# Mutating a nanobody against a YwqK family antitoxin

The target is a YwqK family antitoxin from a Mucilaginibacter toxin-antitoxin system, or possibly one domain of it. The binding site consists mostly of strands, with a little helix and several loops, and mixes acidic, hydrophobic and glycine residues.

Target sequence: MGLIVTYDDVQQRGTDSGGGIIYYYKGFPLTGMIRETVDGIVVGESEFTDGHIGGVQRLFYSSGQIEEEYTIWFNKLEGTFTEWDKNGNVTSQTYWKNGVQIG

Starting nanobody (VHH): QVQLQESGGGLVQPGGSLRLSCAASGFTSRRSVMSWVRQAPGEGREWVSSIRQITGRTFYAKSVKGRFTIARDNVKNTLYLLMDSLKSDDTAVYYCAKGRGGLPNLSSSWGQGTQVTVSS

Backbone model:
């Protein structure tokens, strides 16, 4: 895990073919994590690679408990998509390949 | 399950204004991204604007920034695109879409579209 920034730290530089916004940080395509907060509480994390959404994506409840975790490559779900309830119990786990659910 | 219904399109003269609506049923996740995307005849799809539901942060394509405004009404569960200073290049079918992750994933959900035509 490397660079962590916010949406205020990055510059929008067009969109990719999947409709995702391409982000730059200090003049270079972003490779790193954009972290979102609400009232100082982390509610989301989105990994970017070479300016494109790509890697792990996370959402959190206001308690800090993870709510969702999944991976996107080329604007498609890849691997495990896990959801939790507020008590930390897994409520859904699905498996994806190239944007298609396979389990 | 998400159902999206766009409306508000029409014929307008250059310099005119329109308000598009996207009624959403069967969902509202404050963690979703909602987007407007447009497609002119014979062209590829062009992203127009997005709003992140959980933070309310808005994003615009350079071609529309300063002229278009994305907004939502959480009571009516409705997404709007307020379009001012319309140009002939804005002629397209406009779609709303639900995405996830950092910004819109156009493969997640898709409305049927509403036609906007800007001509003198």
């Amino acid at each position: 895990m490397g660079l962590i920034v916010t949406y205020d730290d990055v510059q929008q530089r067009g969109t990719d073919s999947g409709g995702g916004i391409i982000y730059y940080y200090k003049g270079f395509p972003l490779t790193g994590m954009i972290r979102e907060t609400v009232d100082g509480i982390v509610v989301g994390e989105s990994e970017f690679t070479d300016g494109h959404i790509g890697g792990v994506q996370r959402l959190f409840y206001s308690s800090g408990q993870i709510e969702e975790e999944y991976t996107i490559w080329f604007n498609k779900l890849e691997g495990t998509f896990t959801e939790w309830d507020k008590n930390g119990n897994v409520t859904s786990q699905t498996y994806w390949k190239n944007g298609v659910q396979i389990g | 399950q998400v159902q999206l219904q766009e409306s508000g399109g029409g014929l307008v003269q250059p310099g005119g204004s329109l308000r598009l609506s996207c009624a959403a049923s069967g969902f509202t996740s404050r963690r979703s991204v909602m987007s407007w995307v447009r497609q002119a005849p014979g062209e590829g799809r062009e992203w127009v604007s997005s709003i992140r539901q959980i933070t309310g942060r808005t994003f615009y394509a350079k071609s529309v920034k300063g002229r278009f405004t994305i907004a939502r009404d959480n009571v009516k569960n409705t997404l709007y695109l307020l379009m001012d200073s319309l140009k002939s290049d804005d002629t397209a079918v406009y779609y709303c879409a639900k995405g996830r992750g950092g910004l819109p994933n156009l493969s997640s959900s898709w409305g049927q579209g509403t036609q906007v035509t800007v001509s003198s």

Residues are numbered sequentially along each chain, without an antibody numbering scheme. All structures and binding effects here are computed, and none is measured in a laboratory. Each variant mutates the parent sequence, meaning the best nanobody so far.

## Phe59→Tyr

What happens when Phe59→Tyr adds a hydroxyl in CDR2?

Prediction: The variant comes out behind. Phe59 rests against target Tyr7, Ile21 and Tyr23, where a polar tip may be hard to accommodate. The variant has no reliably modelled pose to confirm this.

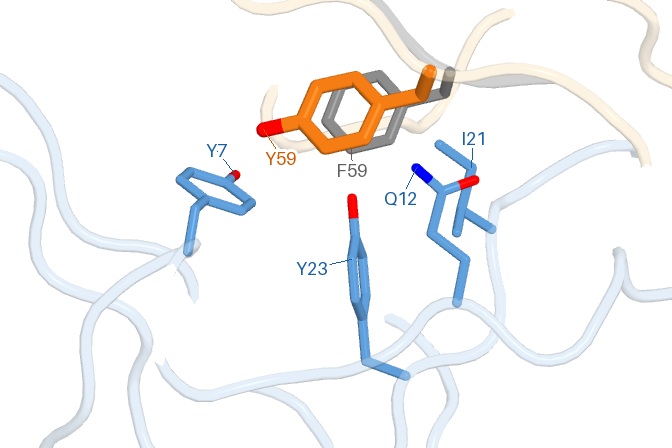
Phe59→Tyr near target Tyr7, Ile21 and Tyr23, with the old side chain gray, the new one orange and target residues blue. Throughout, dashed lines are the polar contacts of just the one model drawn; the discussion ignores those that don't recur across predictions.

## Gly102→Asp

How does Gly102→Asp, an added acid in CDR3, fare?

Prediction: It is about level by the score, so the parent sequence stays. Gly102 has no consistent target contact and the variant's placement is uncertain, leaving no structural explanation.

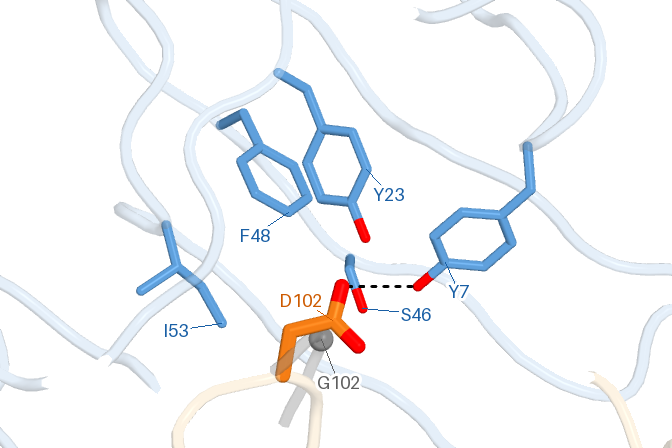
Gly102→Asp with target Tyr7, Tyr23, Phe48 and Ile53.

## Arg57→Asn and Gly101→Leu

What follows from pairing Arg57→Asn in CDR2 with Gly101→Leu in CDR3?

Prediction: The calculation disfavors the pair. Arg57 lies against target Tyr7 and forms a salt bridge with Asp8, while the Gly101 backbone hydrogen-bonds to target Tyr70. No dependable pose emerges, and either the lost charge or the added bulk could be responsible.

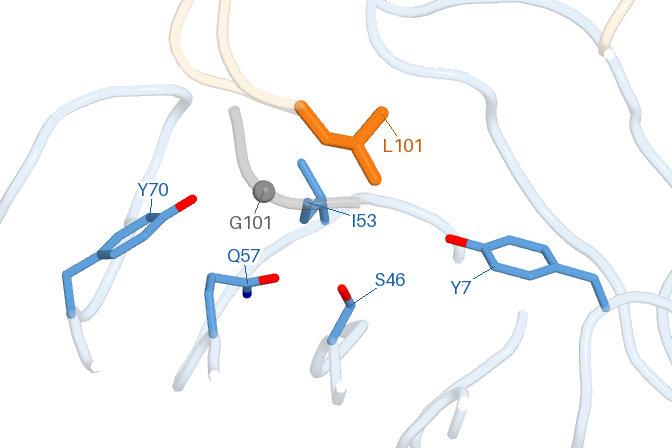
Gly101→Leu with target Ile53, Gln57 and Tyr70.

## Phe59→Leu

What does Phe59→Leu, replacing the CDR2 ring with a branched chain, do?

Prediction: Computed affinity decreases, and the binding pose is uncertain. Leucine may cover target Tyr7, Ile21 and Tyr23 less well. Together with the tyrosine result, this suggests a preference for a plain aromatic ring.

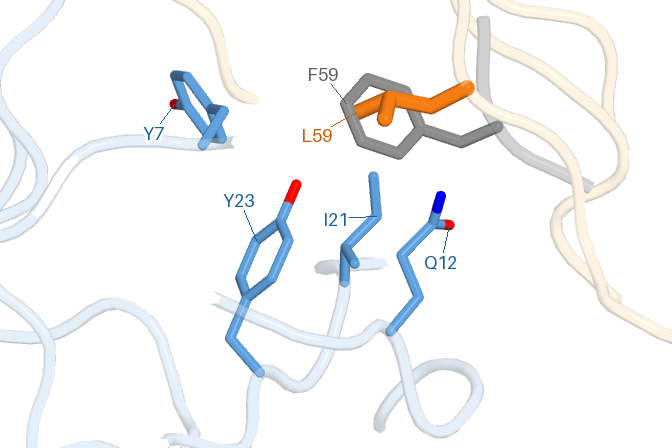
Phe59→Leu with target Tyr7, Ile21 and Tyr23.

## Arg57→His and Leu106→Phe

How do Arg57→His in CDR2 and Leu106→Phe in CDR3 perform together?

Prediction: They are inferior by the score. Histidine is shorter than arginine and mostly neutral, so it probably gives up the salt bridge to target Asp8. Leu106 has no stable contact to lose, but the variant cannot be placed reliably and either mutation may contribute.

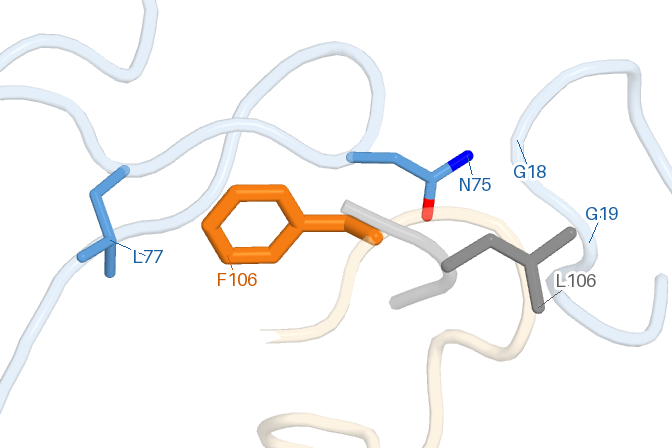
Leu106→Phe, laid onto the parent's pose, with target Gly18, Gly19, Asn75 and Leu77.

## Arg31→Lys and Arg52→Ser

What if Arg31→Lys in CDR1 accompanies Arg52→Ser in CDR2?

Prediction: This variant falls behind, with no trustworthy pose. In the parent sequence, Arg31 touches target Leu59, and Arg52 lies against target Tyr7 and pairs with Glu36. Lysine keeps its positive charge whereas serine cannot form a salt bridge, making position 52 the likelier cause.

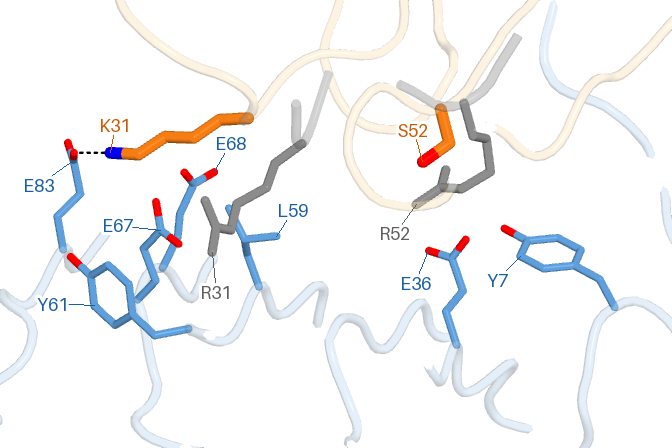
Arg31→Lys and Arg52→Ser with target Tyr7, Glu36, Leu59 and Glu67.

## Gly101→Thr and Asn105→Ala

What comes of combining Gly101→Thr and Asn105→Ala in CDR3?

Prediction: The calculation favors this variant, which becomes the parent sequence. Thr101 leans on target Tyr70, replacing glycine's backbone hydrogen bond. Where Asn105 only grazes target Gly18 and Asn75, Ala105 sits against Gly18 and forms a hydrogen bond between the backbones.

Binder Leu103 also reaches Gly18, although Phe59 loses target Tyr23. The loop seems to fit more closely, but neither mutation can be credited alone.

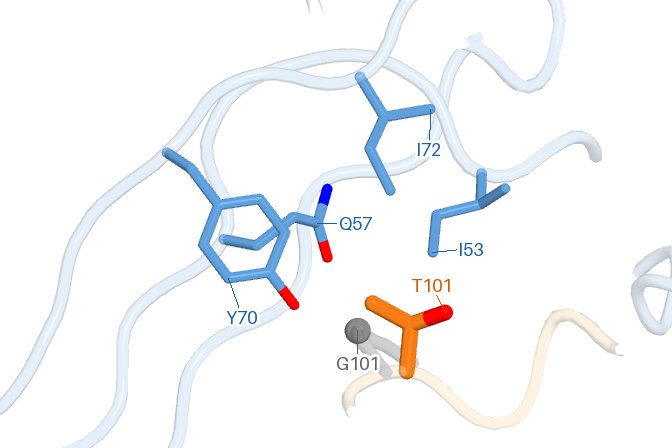
Gly101→Thr with target Ile53, Tyr70 and Ile72.

## Arg31→Lys

How does Arg31→Lys in CDR1 fare by itself?

Prediction: Modelled affinity increases, and Lys31 is carried forward. In this background, both arginine and lysine touch target Leu59 and form salt bridges with Glu67, Glu68 and Glu83, so the contacts do not explain the gain. The result does point toward Arg52→Ser as the cause of the earlier setback, though the parent sequence differs.

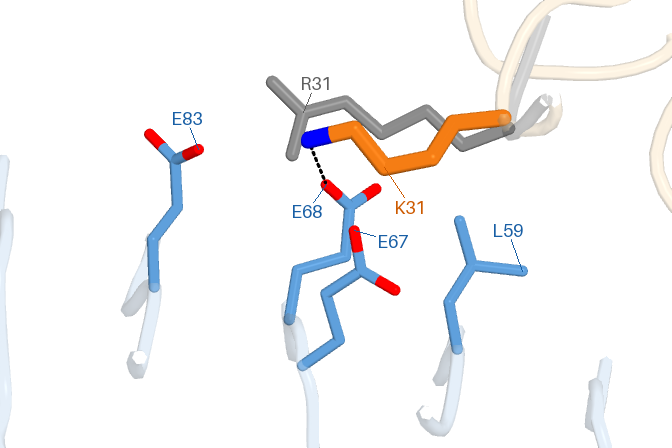
Arg31→Lys with target Leu59, Glu67, Glu68 and Glu83.

## Ile54→Lys

What happens when Ile54→Lys adds a positive charge to CDR2?

Prediction: The variant is inferior by the score. Lys54 keeps isoleucine's contact with target Val43 and adds a hydrogen bond to the Phe60 backbone and a salt bridge to Glu67. Binder Arg57 also gains a bridge to target Glu36.

However, Lys31 loses its bridge to Glu67, and Arg52 its packing against target Tyr7 and Glu36. The new interactions appear to compete with existing ones.

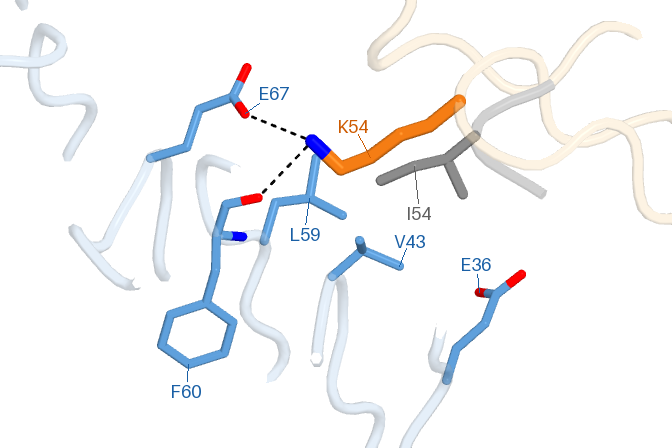
Ile54→Lys with target Glu36, Val43, Phe60 and Glu67.

## Arg30→Ser and Ile54→Ala

What is the effect of shortening two side chains, with Arg30→Ser in CDR1 and Ile54→Ala in CDR2?

Prediction: The pair comes out far behind. Arg30 bonds to the target's Phe60 backbone and pairs with Glu67, while Ile54 covers target Val43. The shorter replacements probably cannot reach these partners, though no reliable pose shows it.

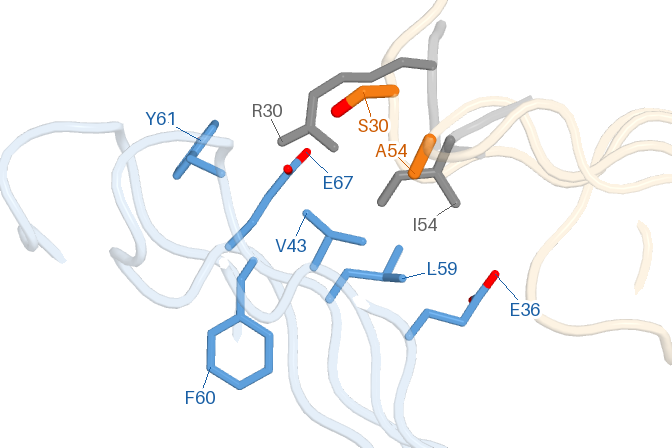
Arg30→Ser and Ile54→Ala with target Val43, Phe60 and Glu67.

## Gly102→Thr

Where does Gly102→Thr in CDR3 leave the design?

Prediction: It comes out ahead and becomes the parent sequence. Gly102 brushes target Gly19 and Gly20, and Thr102 meets Gly19 and Ile21 just as lightly. Neighboring Thr101 gains contact with target Ile53, while Arg52 loses target Tyr7. The benefit may be indirect, with threonine restricting the loop's shape.

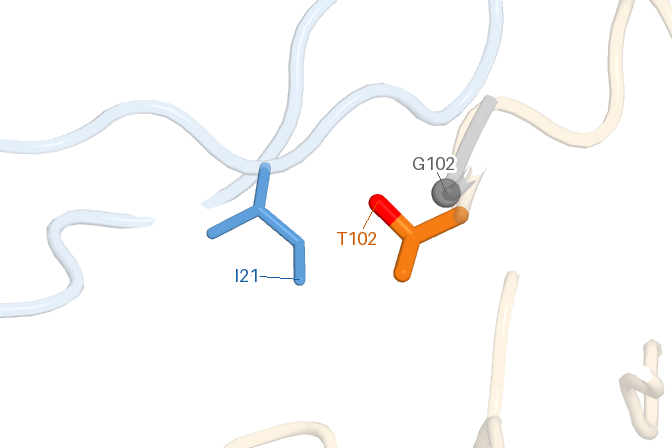
Gly102→Thr with target Ile21.

## Ile54→Thr

What does a smaller, polar side chain do in CDR2, as in Ile54→Thr?

Prediction: Expected affinity decreases sharply. Thr54 gives up target Val43 and only skims Leu59. Binder Arg52 loses its packing against target Glu36, although Arg57 gains a salt bridge there. All three replacements at position 54 are consistent with a need for hydrophobic bulk without charge.

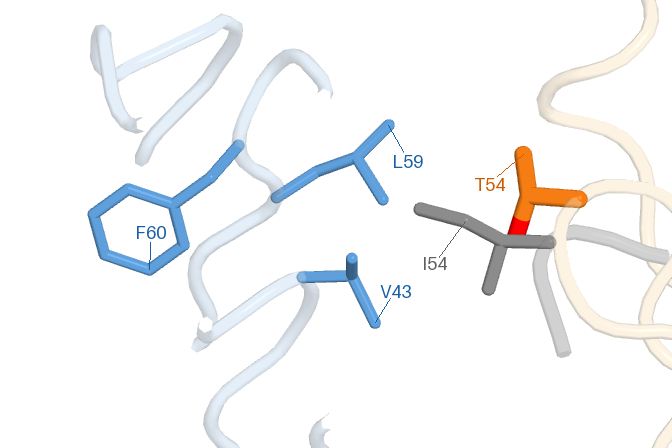
Ile54→Thr with target Val43, Leu59 and Phe60.

## Met34→Leu and Thr102→Asn

How does the design respond to Met34→Leu in CDR1 plus Thr102→Asn in CDR3?

Prediction: The variant is disfavored by the calculation. Asn102 exchanges threonine's faint contacts for a hydrogen bond to target Tyr7, which Arg52 also touches again, but Arg100 loses target Tyr70. Neither residue at position 34 consistently meets the target, so any effect there is probably internal. Either mutation could carry the cost.

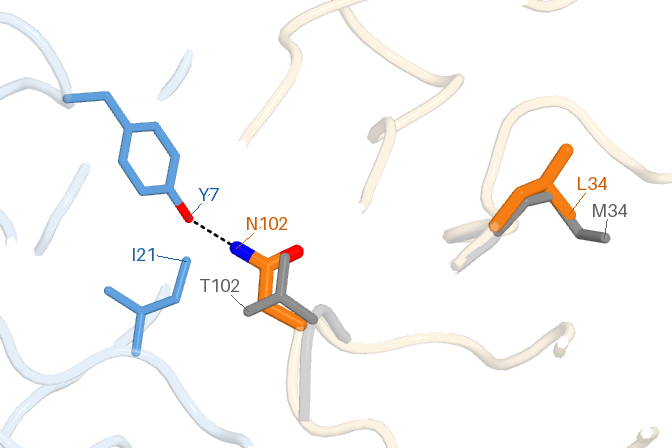
Met34→Leu and Thr102→Asn with target Tyr7 and Ile21.

## Leu103→Asp

What if Leu103→Asp puts a negative charge in CDR3?

Prediction: Computed affinity decreases. Leu103 rests on target Gly18 and Asn75, whereas Asp103 meets Gly20 and lies near target Asp16, where like charges probably repel. Binder Arg52 regains target Tyr7, but Arg100 loses its salt bridge to target Glu83.

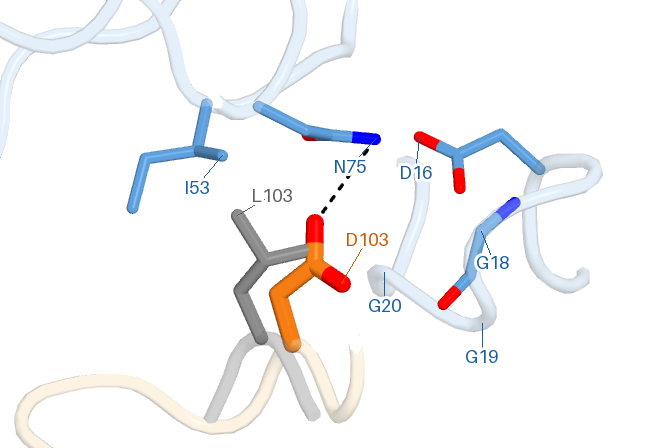
Leu103→Asp with target Asp16, Gly18, Gly20 and Asn75.

## Thr55→Ser and Leu103→His

What results from Thr55→Ser in CDR2 alongside Leu103→His in CDR3?

Prediction: The pair is superior by the score, and both mutations enter the parent sequence. Ser55 retains threonine's packing and hydrogen bond with target Glu36. His103 keeps leucine's partners, adds packing against target Asp16 and Gly20, and hydrogen-bonds to Asp16, Asn75 and the Gly20 backbone.

Elsewhere, binder Trp47 gains target Gly19 and Arg52 regains target Tyr7, while Ala105 loses its hold on target Gly18 and Arg100 its bridge to target Glu83. Histidine's ability to donate and accept hydrogen bonds plausibly suits this polar patch, but its effect is not isolated.

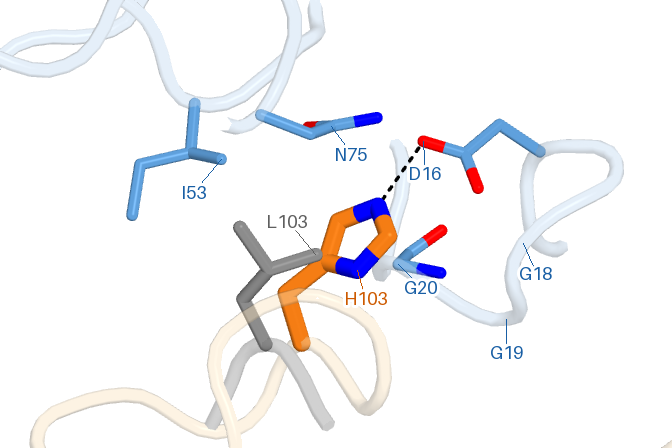
Leu103→His with target Asp16, Gly18, Gly20 and Asn75.

## Ala105→Tyr

How does Ala105→Tyr, a much larger side chain in CDR3, compare?

Prediction: It comes out behind the parent sequence. Ala105 now only grazes target Gly18 and Asn75, while Tyr105 lies against Gly18 and Gly19. Yet binder Trp47, His103 and Leu106 lose packing with target Gly19, Asp16 and Ile72, respectively, suggesting that the ring displaces its neighbors.

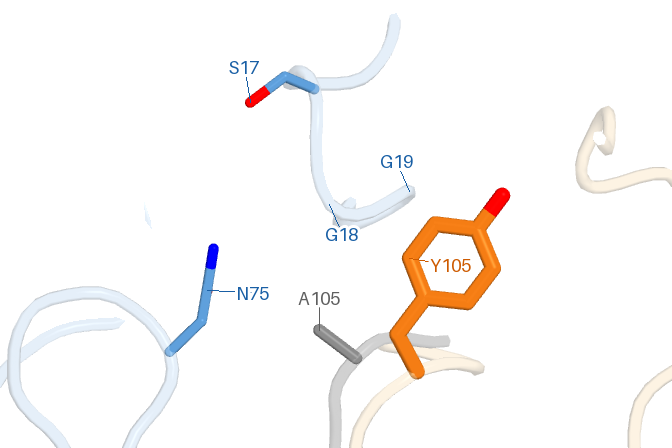
Ala105→Tyr with target Ser17, Gly18, Gly19 and Asn75.

## Pro104→Leu

What changes when Pro104→Leu replaces the proline in CDR3?

Prediction: The calculation disfavors it. Leu104 keeps proline's contact with target Gly19 and adds a backbone hydrogen bond to Gly18. However, His103 trades packing against target Asp16 for Ile53, and Trp47 loses target Gly19. Proline's rigidity may help hold the loop in position.

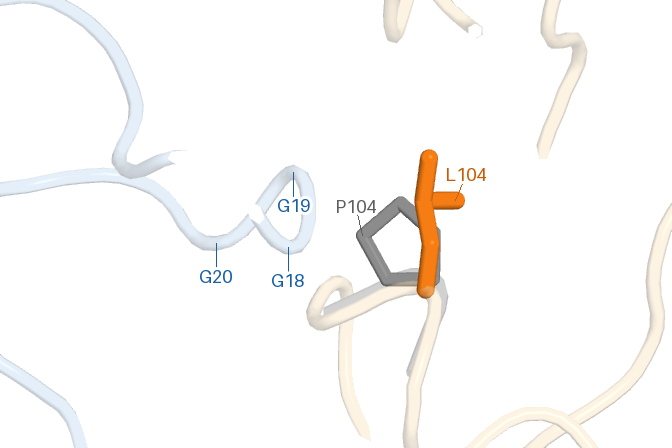
Pro104→Leu with target Gly18, Gly19 and Gly20.

## Arg52→Tyr and Arg100→Tyr

What do Arg52→Tyr in CDR2 and Arg100→Tyr in CDR3 do together?

Prediction: The variant is far inferior by the score. Arg52 pairs with target Glu36 beside Tyr7, and Arg100 pairs with target Glu68 while lying against Tyr70 and Phe81. Tyrosine can pack but lacks their charge, a likely reason for the drop. The new pose is uncertain, as is each mutation's share.

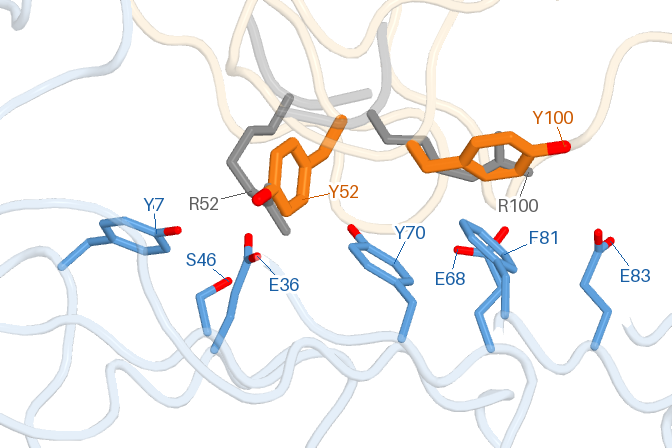
Arg52→Tyr and Arg100→Tyr with target Tyr7, Glu36, Glu68, Tyr70 and Phe81.

## What does this target want from a binder?

The best design carries Arg31→Lys, Thr55→Ser, Gly101→Thr, Gly102→Thr, Leu103→His and Asn105→Ala. It comes out far ahead of the start in the prediction, with a confidently modelled interface.

Final sequence: QVQLQESGGGLVQPGGSLRLSCAASGFTSRKSVMSWVRQAPGEGREWVSSIRQISGRTFYAKSVKGRFTIARDNVKNTLYLLMDSLKSDDTAVYYCAKGRTTHPALSSSWGQGTQVTVSS

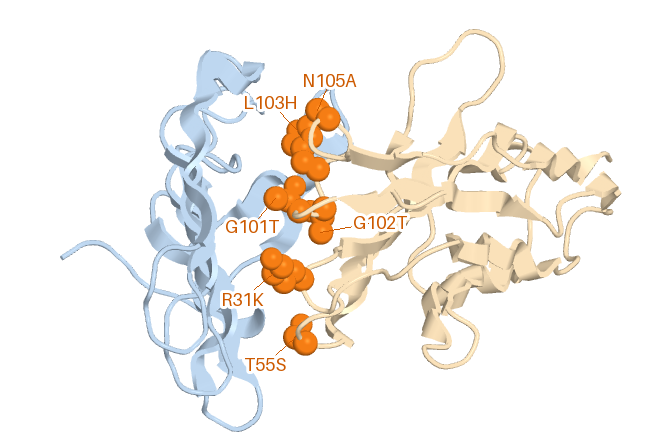
The final complex, with the target pale blue, the binder pale orange and side chains that differ from the start as orange spheres.

The predictions favor long, positive side chains facing the target's acids: binder Arg30 at Glu67, Lys31 among Glu67, Glu68 and Glu83, Arg52 at Glu36, Arg57 at Asp8, and Arg100 at Glu68. Between them, they favor hydrophobic Ile54 on target Val43 and aromatic Phe59 on target Tyr7 and Ile21. The binder's Ser55 hydroxyl bonds to target Glu36. The framework contributes too, with Trp47 against target Thr15, Gly19 and Ile21, and the Tyr60 backbone bonded to target Gln12.

In CDR3, the favored combination is threonine at 101 and 102, a hydrogen-bonding histidine at 103, rigid proline at 104 and small alanine at 105, with Leu106 against target Ile72 and Asn75.

The calculations argue against replacing Ile54, Phe59 or Pro104, placing an acid near target Asp16, or putting a bulky ring at 105. Removing the interface's positive charges is also disfavored, though that evidence comes only from paired mutations. A new contact is worth judging by what it displaces, since several variants gain bonds yet lose predicted affinity.